Biochemist: The site on this target, a DUF982 domain-containing protein from Phyllobacterium, is a mostly helical surface where glutamates lie among hydrophobic side chains. How does a nanobody cover the greasy parts without stranding those charges away from water?

The target sequence is: MVSSVFQSVTLENSQIGRVETVSSIDEAAAFLLGGWPKKKSPLHLEARVACYEAQSGLVSIEAARSIFIEAAIEANIYIQQENLHELRVAGSK

The starting nanobody is: EVQLVESGGGLVQAGESLRLSCAASGSDGEIFYMGWYRQPPGKQREGVAAIFRRSTIHYAESVKGRFAISKANAKNTVYLQMNSLRPEDTAVYYCKVWDEDGFYWGQGTQVTVSS

In silico complex, binder last:
Amino acid sequence: MVSSVFQSVTLENSQIGRVETVSSIDEAAAFLLGGWPKKKSPLHLEARVACYEAQSGLVSIEAARSIFIEAAIEANIYIQQENLHELRVAGSK
Amino acid sequence: EVQLVESGGGLVQAGESLRLSCAASGSDGEIFYMGWYRQPPGKQREGVAAIFRRSTIHYAESVKGRFAISKANAKNTVYLQMNSLRPEDTAVYYCKVWDEDGFYWGQGTQVTVSS
């Protein structure tokens, strides 16, 4: 399955307490399974469906990314682009 | 196990309309996605339209402006209004739904558009 790439999304991985970036449908699907908080929110399943259906082309890559971000915001793990820039500069080696 | 009952297919002339229905039953949880796919003769199954629980709608480019998807939440039923039908819309149309356990396909309903 060819991975569909999108502009990166930055999240807190609740299982390990670290910041991670996601930039493809496959990475988003994996993060929804392994990096998500234990308590699942309603948008968690919707995001999984959107990623799956983006592989068929009916749900656009941009739409799947948008739904993934909404789910991340609902789960309180989304890191806004502005904050990411400052974090990456400060933590860069 | 989710069961899907599709209806509304048939034979029509180009330019006419049809309305497809798909009623879902038997889900233990909430249905999060209902959509329509089609398989034209000799071709791969392709997506047509889908609607999420939050009413976000997606269409294939080839049907935008001619087809309209909608749902009746109380009945777990999705509809596809197909207007301005063309011979190239001839296909078996399948309903697809997602619940928390996975996805399910309907049996399919034939739509044939004669010129």

Structural biologist: Every structure and outcome here is computed, so the verdicts reflect predictions and no measured affinity. Numbering is sequential along each chain, with no antibody scheme. Each change is made in the binder and compared with the parent sequence, the best design up to that point.

Biochemist: The first trial is Y33F, in CDR1. Y33 lies against the target's V49 and E53 and hydrogen-bonds to E53.

Structural biologist: The prediction is essentially level, so Y33 stays. Phenylalanine loses the hydrogen bond but keeps the packing, which suggests that the ring matters more than the hydroxyl.

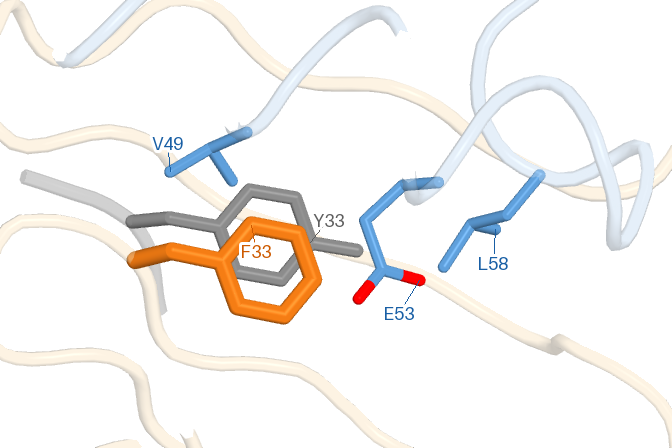
Y33F beside target V49, E53 and L58, with the old side chain gray, the new one orange and target residues blue. These views use one predicted model apiece and draw its polar contacts as dashes; the discussion ignores those that don't recur across predictions.

Biochemist: What about W98L in CDR3? The tryptophan rests on the target's V49 and Y52 and donates a hydrogen bond to E53.

Structural biologist: It comes out far behind in the prediction, with no reliable placement of the binder. Leucine is hydrophobic, but probably cannot replace the broad indole face or its NH donor.

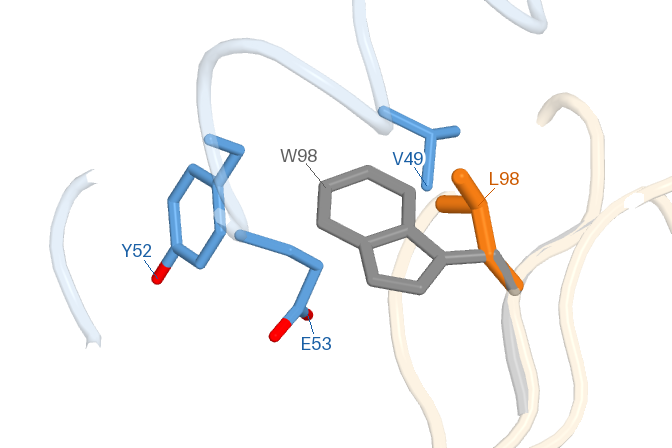
W98L laid onto the parent's pose, with target V49, Y52 and E53.

Biochemist: Y59T alters a CDR2 residue that only grazes the target's L58.

Structural biologist: The calculation has no real preference, and the parent sequence stands. Threonine grazes L58 too, so this position seems peripheral.

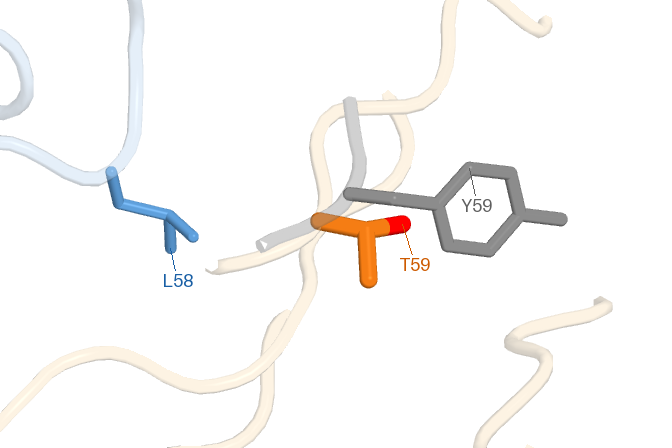
Y59T near target L58.

Biochemist: E30I replaces a CDR1 glutamate that has no consistent contact with the target.

Structural biologist: That is a predicted gain, and it enters the parent sequence. I30 makes no consistent contact either, although the binder's framework Y37 gains a hydrogen bond to the target's S56. Removing negative charge might help near an acidic site, or the loop might settle differently, but the contacts don't establish a cause.

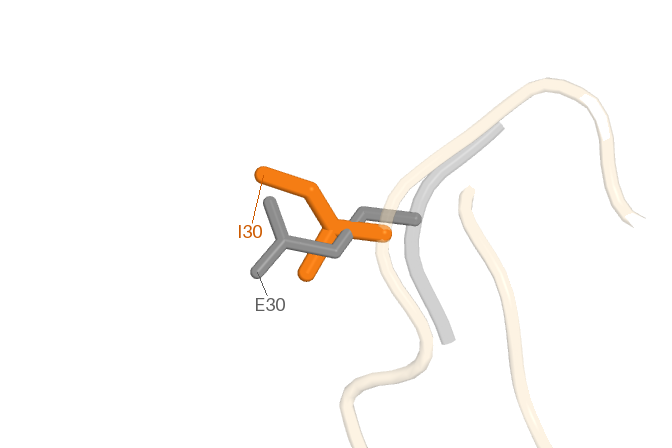
E30I, with no target residue close enough to be drawn.

Biochemist: In CDR2, H58 leans on the target's V59. How does H58N fare?

Structural biologist: Predicted affinity is lower, so H58 remains. Asparagine still touches V59 and hydrogen-bonds to the backbone of the target's S60, while binder F32 and F52 reach target E46 and I67, respectively. But the binder loses hydrogen bonds from Y33 to E53 and from Y37 to S56, plus R54's salt bridge to E46. Those losses appear to outweigh the additions.

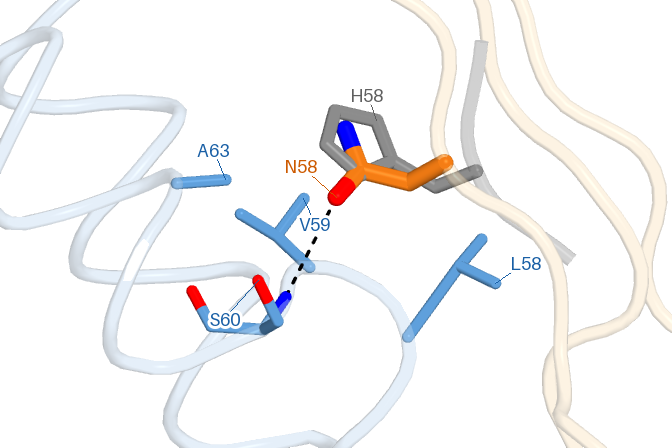
H58N with target L58, V59, S60 and A63.

Biochemist: K96R keeps the positive charge of a CDR3 lysine that forms a salt bridge with the target's E53.

Structural biologist: The calculation disfavors it. Arginine retains the bridge and also packs against and hydrogen-bonds to the target's Y52. The contacts don't explain the loss, though the bulkier tip may fit less comfortably.

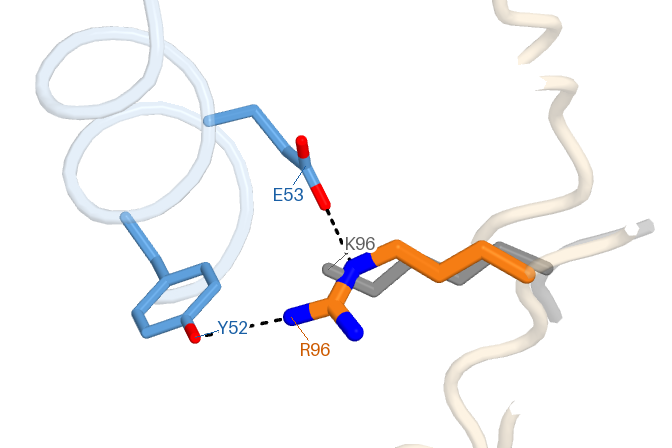
K96R with target Y52 and E53.

Biochemist: Y33H puts an imidazole where tyrosine covers the target's V49 and hydrogen-bonds to E53.

Structural biologist: The predicted loss is large, and no convincing complex emerges. Since phenylalanine is tolerated, histidine's ring may be too small and polar for this spot.

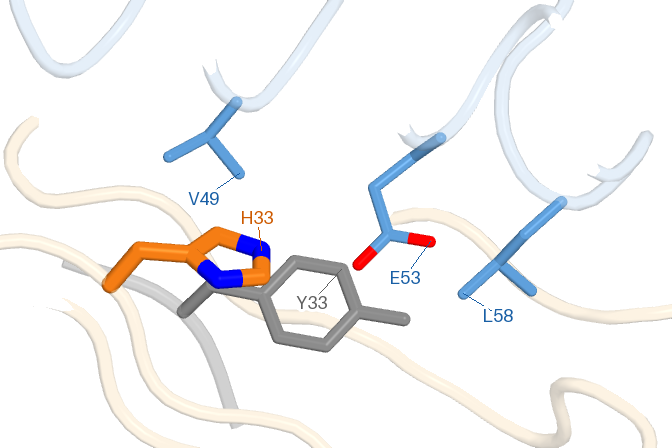
Y33H with target V49, E53 and L58.

Biochemist: And Y33E, with a carboxylate replacing that ring against the target's V49 and E53?

Structural biologist: It comes out behind in the prediction. Glutamate still touches both, but brings its negative charge close to E53, and the binder's W98 loses its hydrogen bond to that residue. Repulsion and the missing ring probably both contribute.

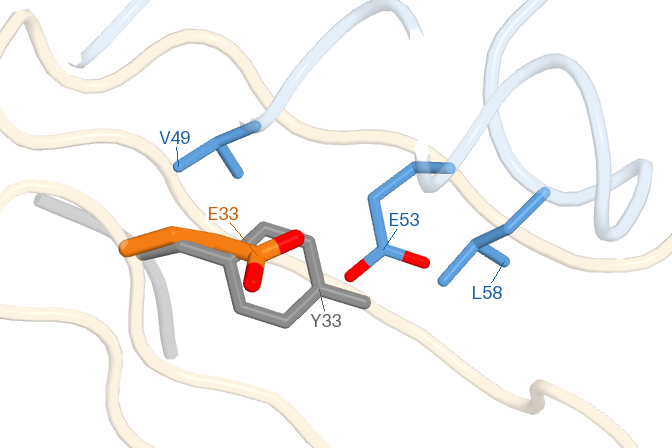
Y33E with target V49, E53 and L58.

Biochemist: The binder's A50, in CDR2, sits against the target's L58. What does A50Y do?

Structural biologist: It is strongly disfavored by the calculation. Tyrosine reaches target V49, E53, L58 and V59, but the binder shifts. Its W98 picks up target R48, while its F52 leaves target A50 and V59 and its R54 leaves L43. The ring probably needs more room than exists, gaining contacts at its neighbours' expense.

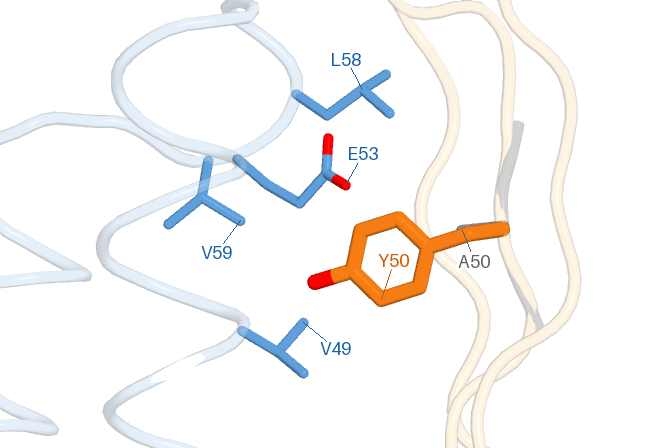
A50Y with the old binder laid onto the new pose, showing target V49, E53, L58 and V59.

Biochemist: F52H changes the CDR2 ring that spans the target's E46, V49, A50 and V59.

Structural biologist: Predicted affinity is much lower, and the binding arrangement becomes uncertain. That patch is largely nonpolar, so it likely suits a phenyl ring better than an imidazole whose nitrogens need polar partners.

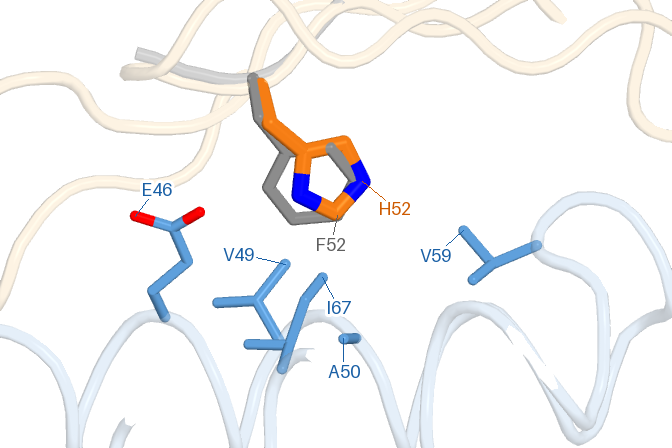
F52H laid onto the parent's pose, with target E46, V49, A50, V59 and I67.

Biochemist: W98M offers a flexible chain where the indole meets the target's V49, Y52 and E53.

Structural biologist: This is a large predicted loss, without a trustworthy pose. Like leucine, methionine lacks both the flat surface and the donor. Hydrophobicity alone seems insufficient, though these trials don't separate the two features.

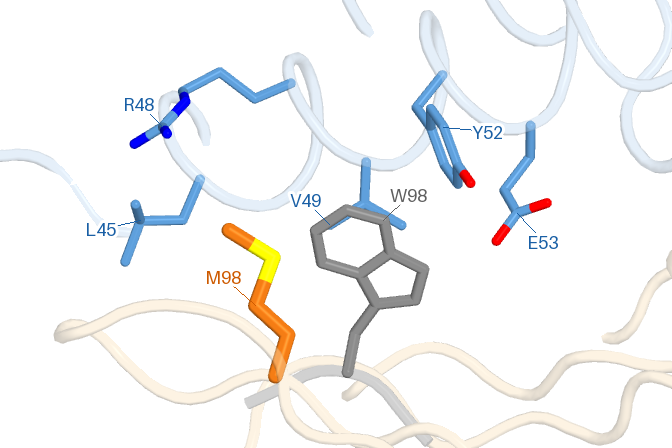
W98M with target L45, R48, V49, Y52 and E53.

Biochemist: Now R54K, in CDR2. The arginine packs against the target's L43 and E46 and forms salt bridges with E46 and E70.

Structural biologist: The variant falls behind in the prediction. Lysine keeps only the L43 contact. Arginine's longer reach and broad guanidinium presumably let it engage both glutamates, which charge alone doesn't achieve.

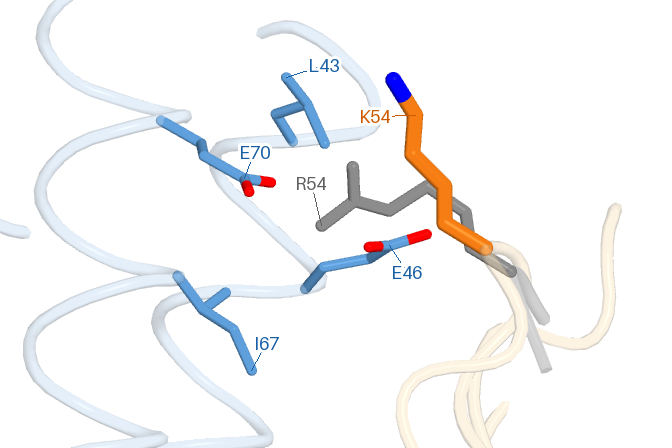
R54K with target L43, E46, I67 and E70.

Biochemist: A50D places an acid where the binder's methyl group meets the target's L58.

Structural biologist: The calculation disfavors it heavily and finds no dependable pose. Burying a carboxylate beside leucine, near the target's E53, is probably costly. Together with tyrosine, this suggests that the position needs something small and nonpolar.

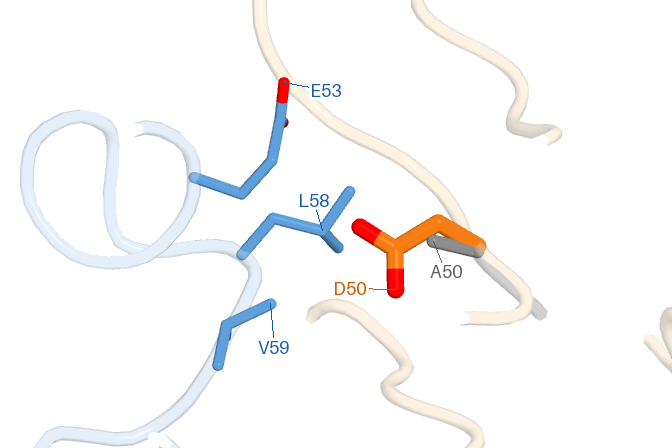
A50D laid onto the parent's pose, with target E53, L58 and V59.

Biochemist: Y33I substitutes a branched hydrophobe for the ring on the target's V49 and E53.

Structural biologist: Predicted affinity drops sharply. Isoleucine touches E46 and V49 but leaves E53. The binder's R53 gains a backbone hydrogen bond to E46, yet its Y37 loses the bond to S56, F52 loses V49, and R54 loses its E46 salt bridge. A flat ring may help keep these neighbours seated.

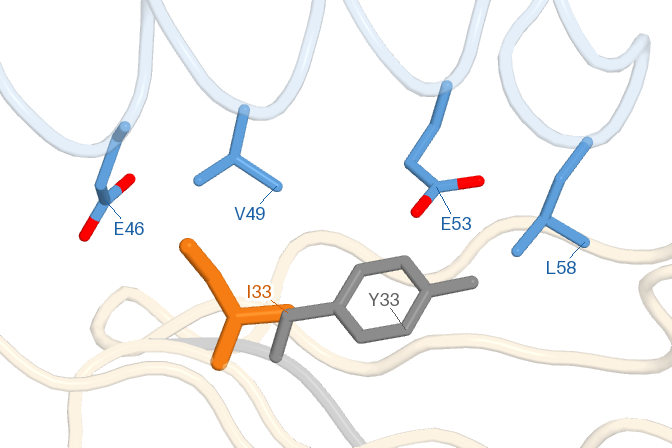
Y33I with target E46, V49, E53 and L58.

Biochemist: Y33K brings a positive charge to where tyrosine touches the target's V49 and E53.

Structural biologist: It comes out far behind in the prediction, with no credible docked arrangement. Even glutamate costs less, so simple charge pairing doesn't explain this position. The consistent reading is a preference for a six-membered aromatic ring.

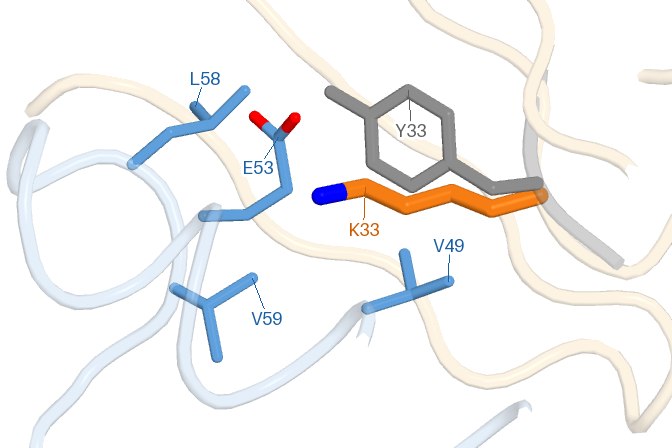
Y33K laid onto the parent's pose, with target V49, E53, L58 and V59.

Biochemist: E100D shortens a CDR3 side chain that just brushes the target's L45.

Structural biologist: Predicted affinity is about unchanged, and E100 is kept. Aspartate brushes L45 as well, so the length of this acid seems unimportant.

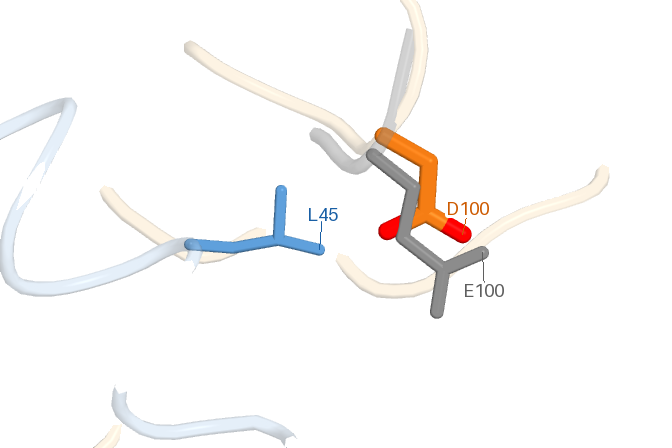
E100D near target L45.

Biochemist: What happens with K96Y, where the lysine pairs with the target's E53?

Structural biologist: There is a large predicted loss, and the pose is unresolved. Tyrosine cannot form the salt bridge and adds bulk. Given the milder setback with arginine, both positive charge and a slender shape probably matter.

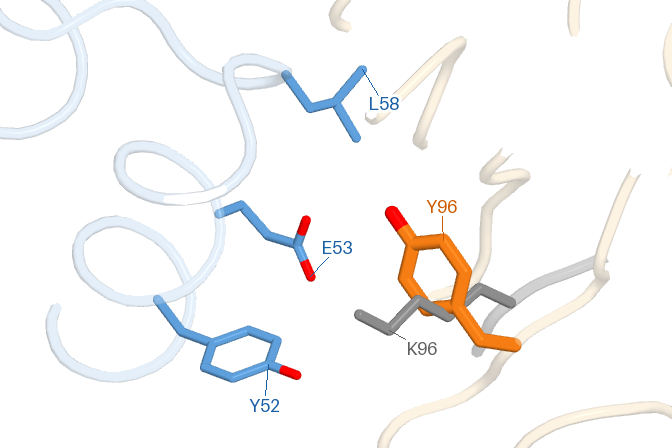
K96Y with target Y52, E53 and L58.

Biochemist: F32I replaces a CDR1 ring that rests on the target's L45.

Structural biologist: It is favored by the calculation and joins the parent sequence. Isoleucine keeps L45 and also contacts target E46 and V49. Its compact, branched shape may nestle against the helix better than the ring does.

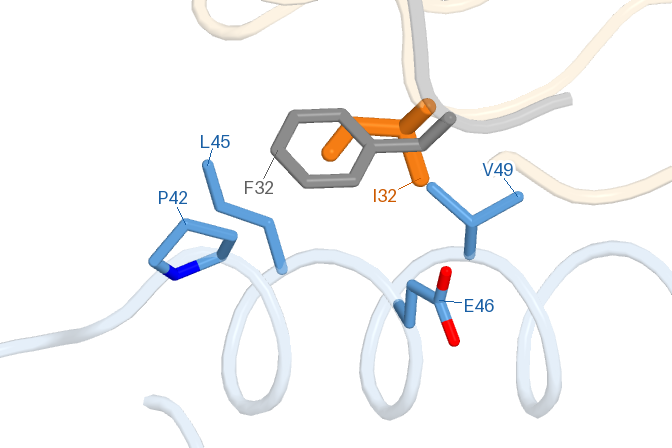
F32I with target P42, L45, E46 and V49.

Biochemist: Which design is best overall?

Structural biologist: E30I+F32I, which comes out far ahead of the starting nanobody in the prediction. Its modelled interface carries moderate confidence, and whether it really binds is unknown.

Its sequence is: EVQLVESGGGLVQAGESLRLSCAASGSDGIIIYMGWYRQPPGKQREGVAAIFRRSTIHYAESVKGRFAISKANAKNTVYLQMNSLRPEDTAVYYCKVWDEDGFYWGQGTQVTVSS

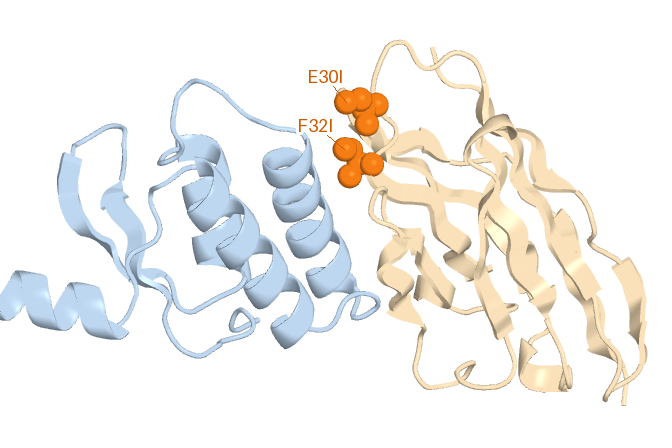
The final complex, with the target pale blue, the binder pale orange and the side chains that differ from the start as orange spheres.

Biochemist: So what does this target want from a binder?

Structural biologist: The predictions favor rings around the target's V49: tyrosine or phenylalanine at binder position 33, phenylalanine at 52 and tryptophan at 98. They also favor specific partners for the glutamates, with binder K96 pairing with E53, Y37 and W98 hydrogen-bonding to it, and R54 bridging E46 and E70. Binder A50 does best staying small against target L58, and H58 is preferred to asparagine against V59. In CDR1, isoleucine is favored at 32, where it fits the helix, and at 30, for less clear reasons. Positions 59 and 100 tolerate the changes tried.

The predictions argue against replacing the central rings with aliphatic, charged or smaller polar side chains, putting bulk or an acid at binder position 50, and treating lysine and arginine as interchangeable. Extra contacts are no guarantee of a predicted gain, especially when they displace existing ones.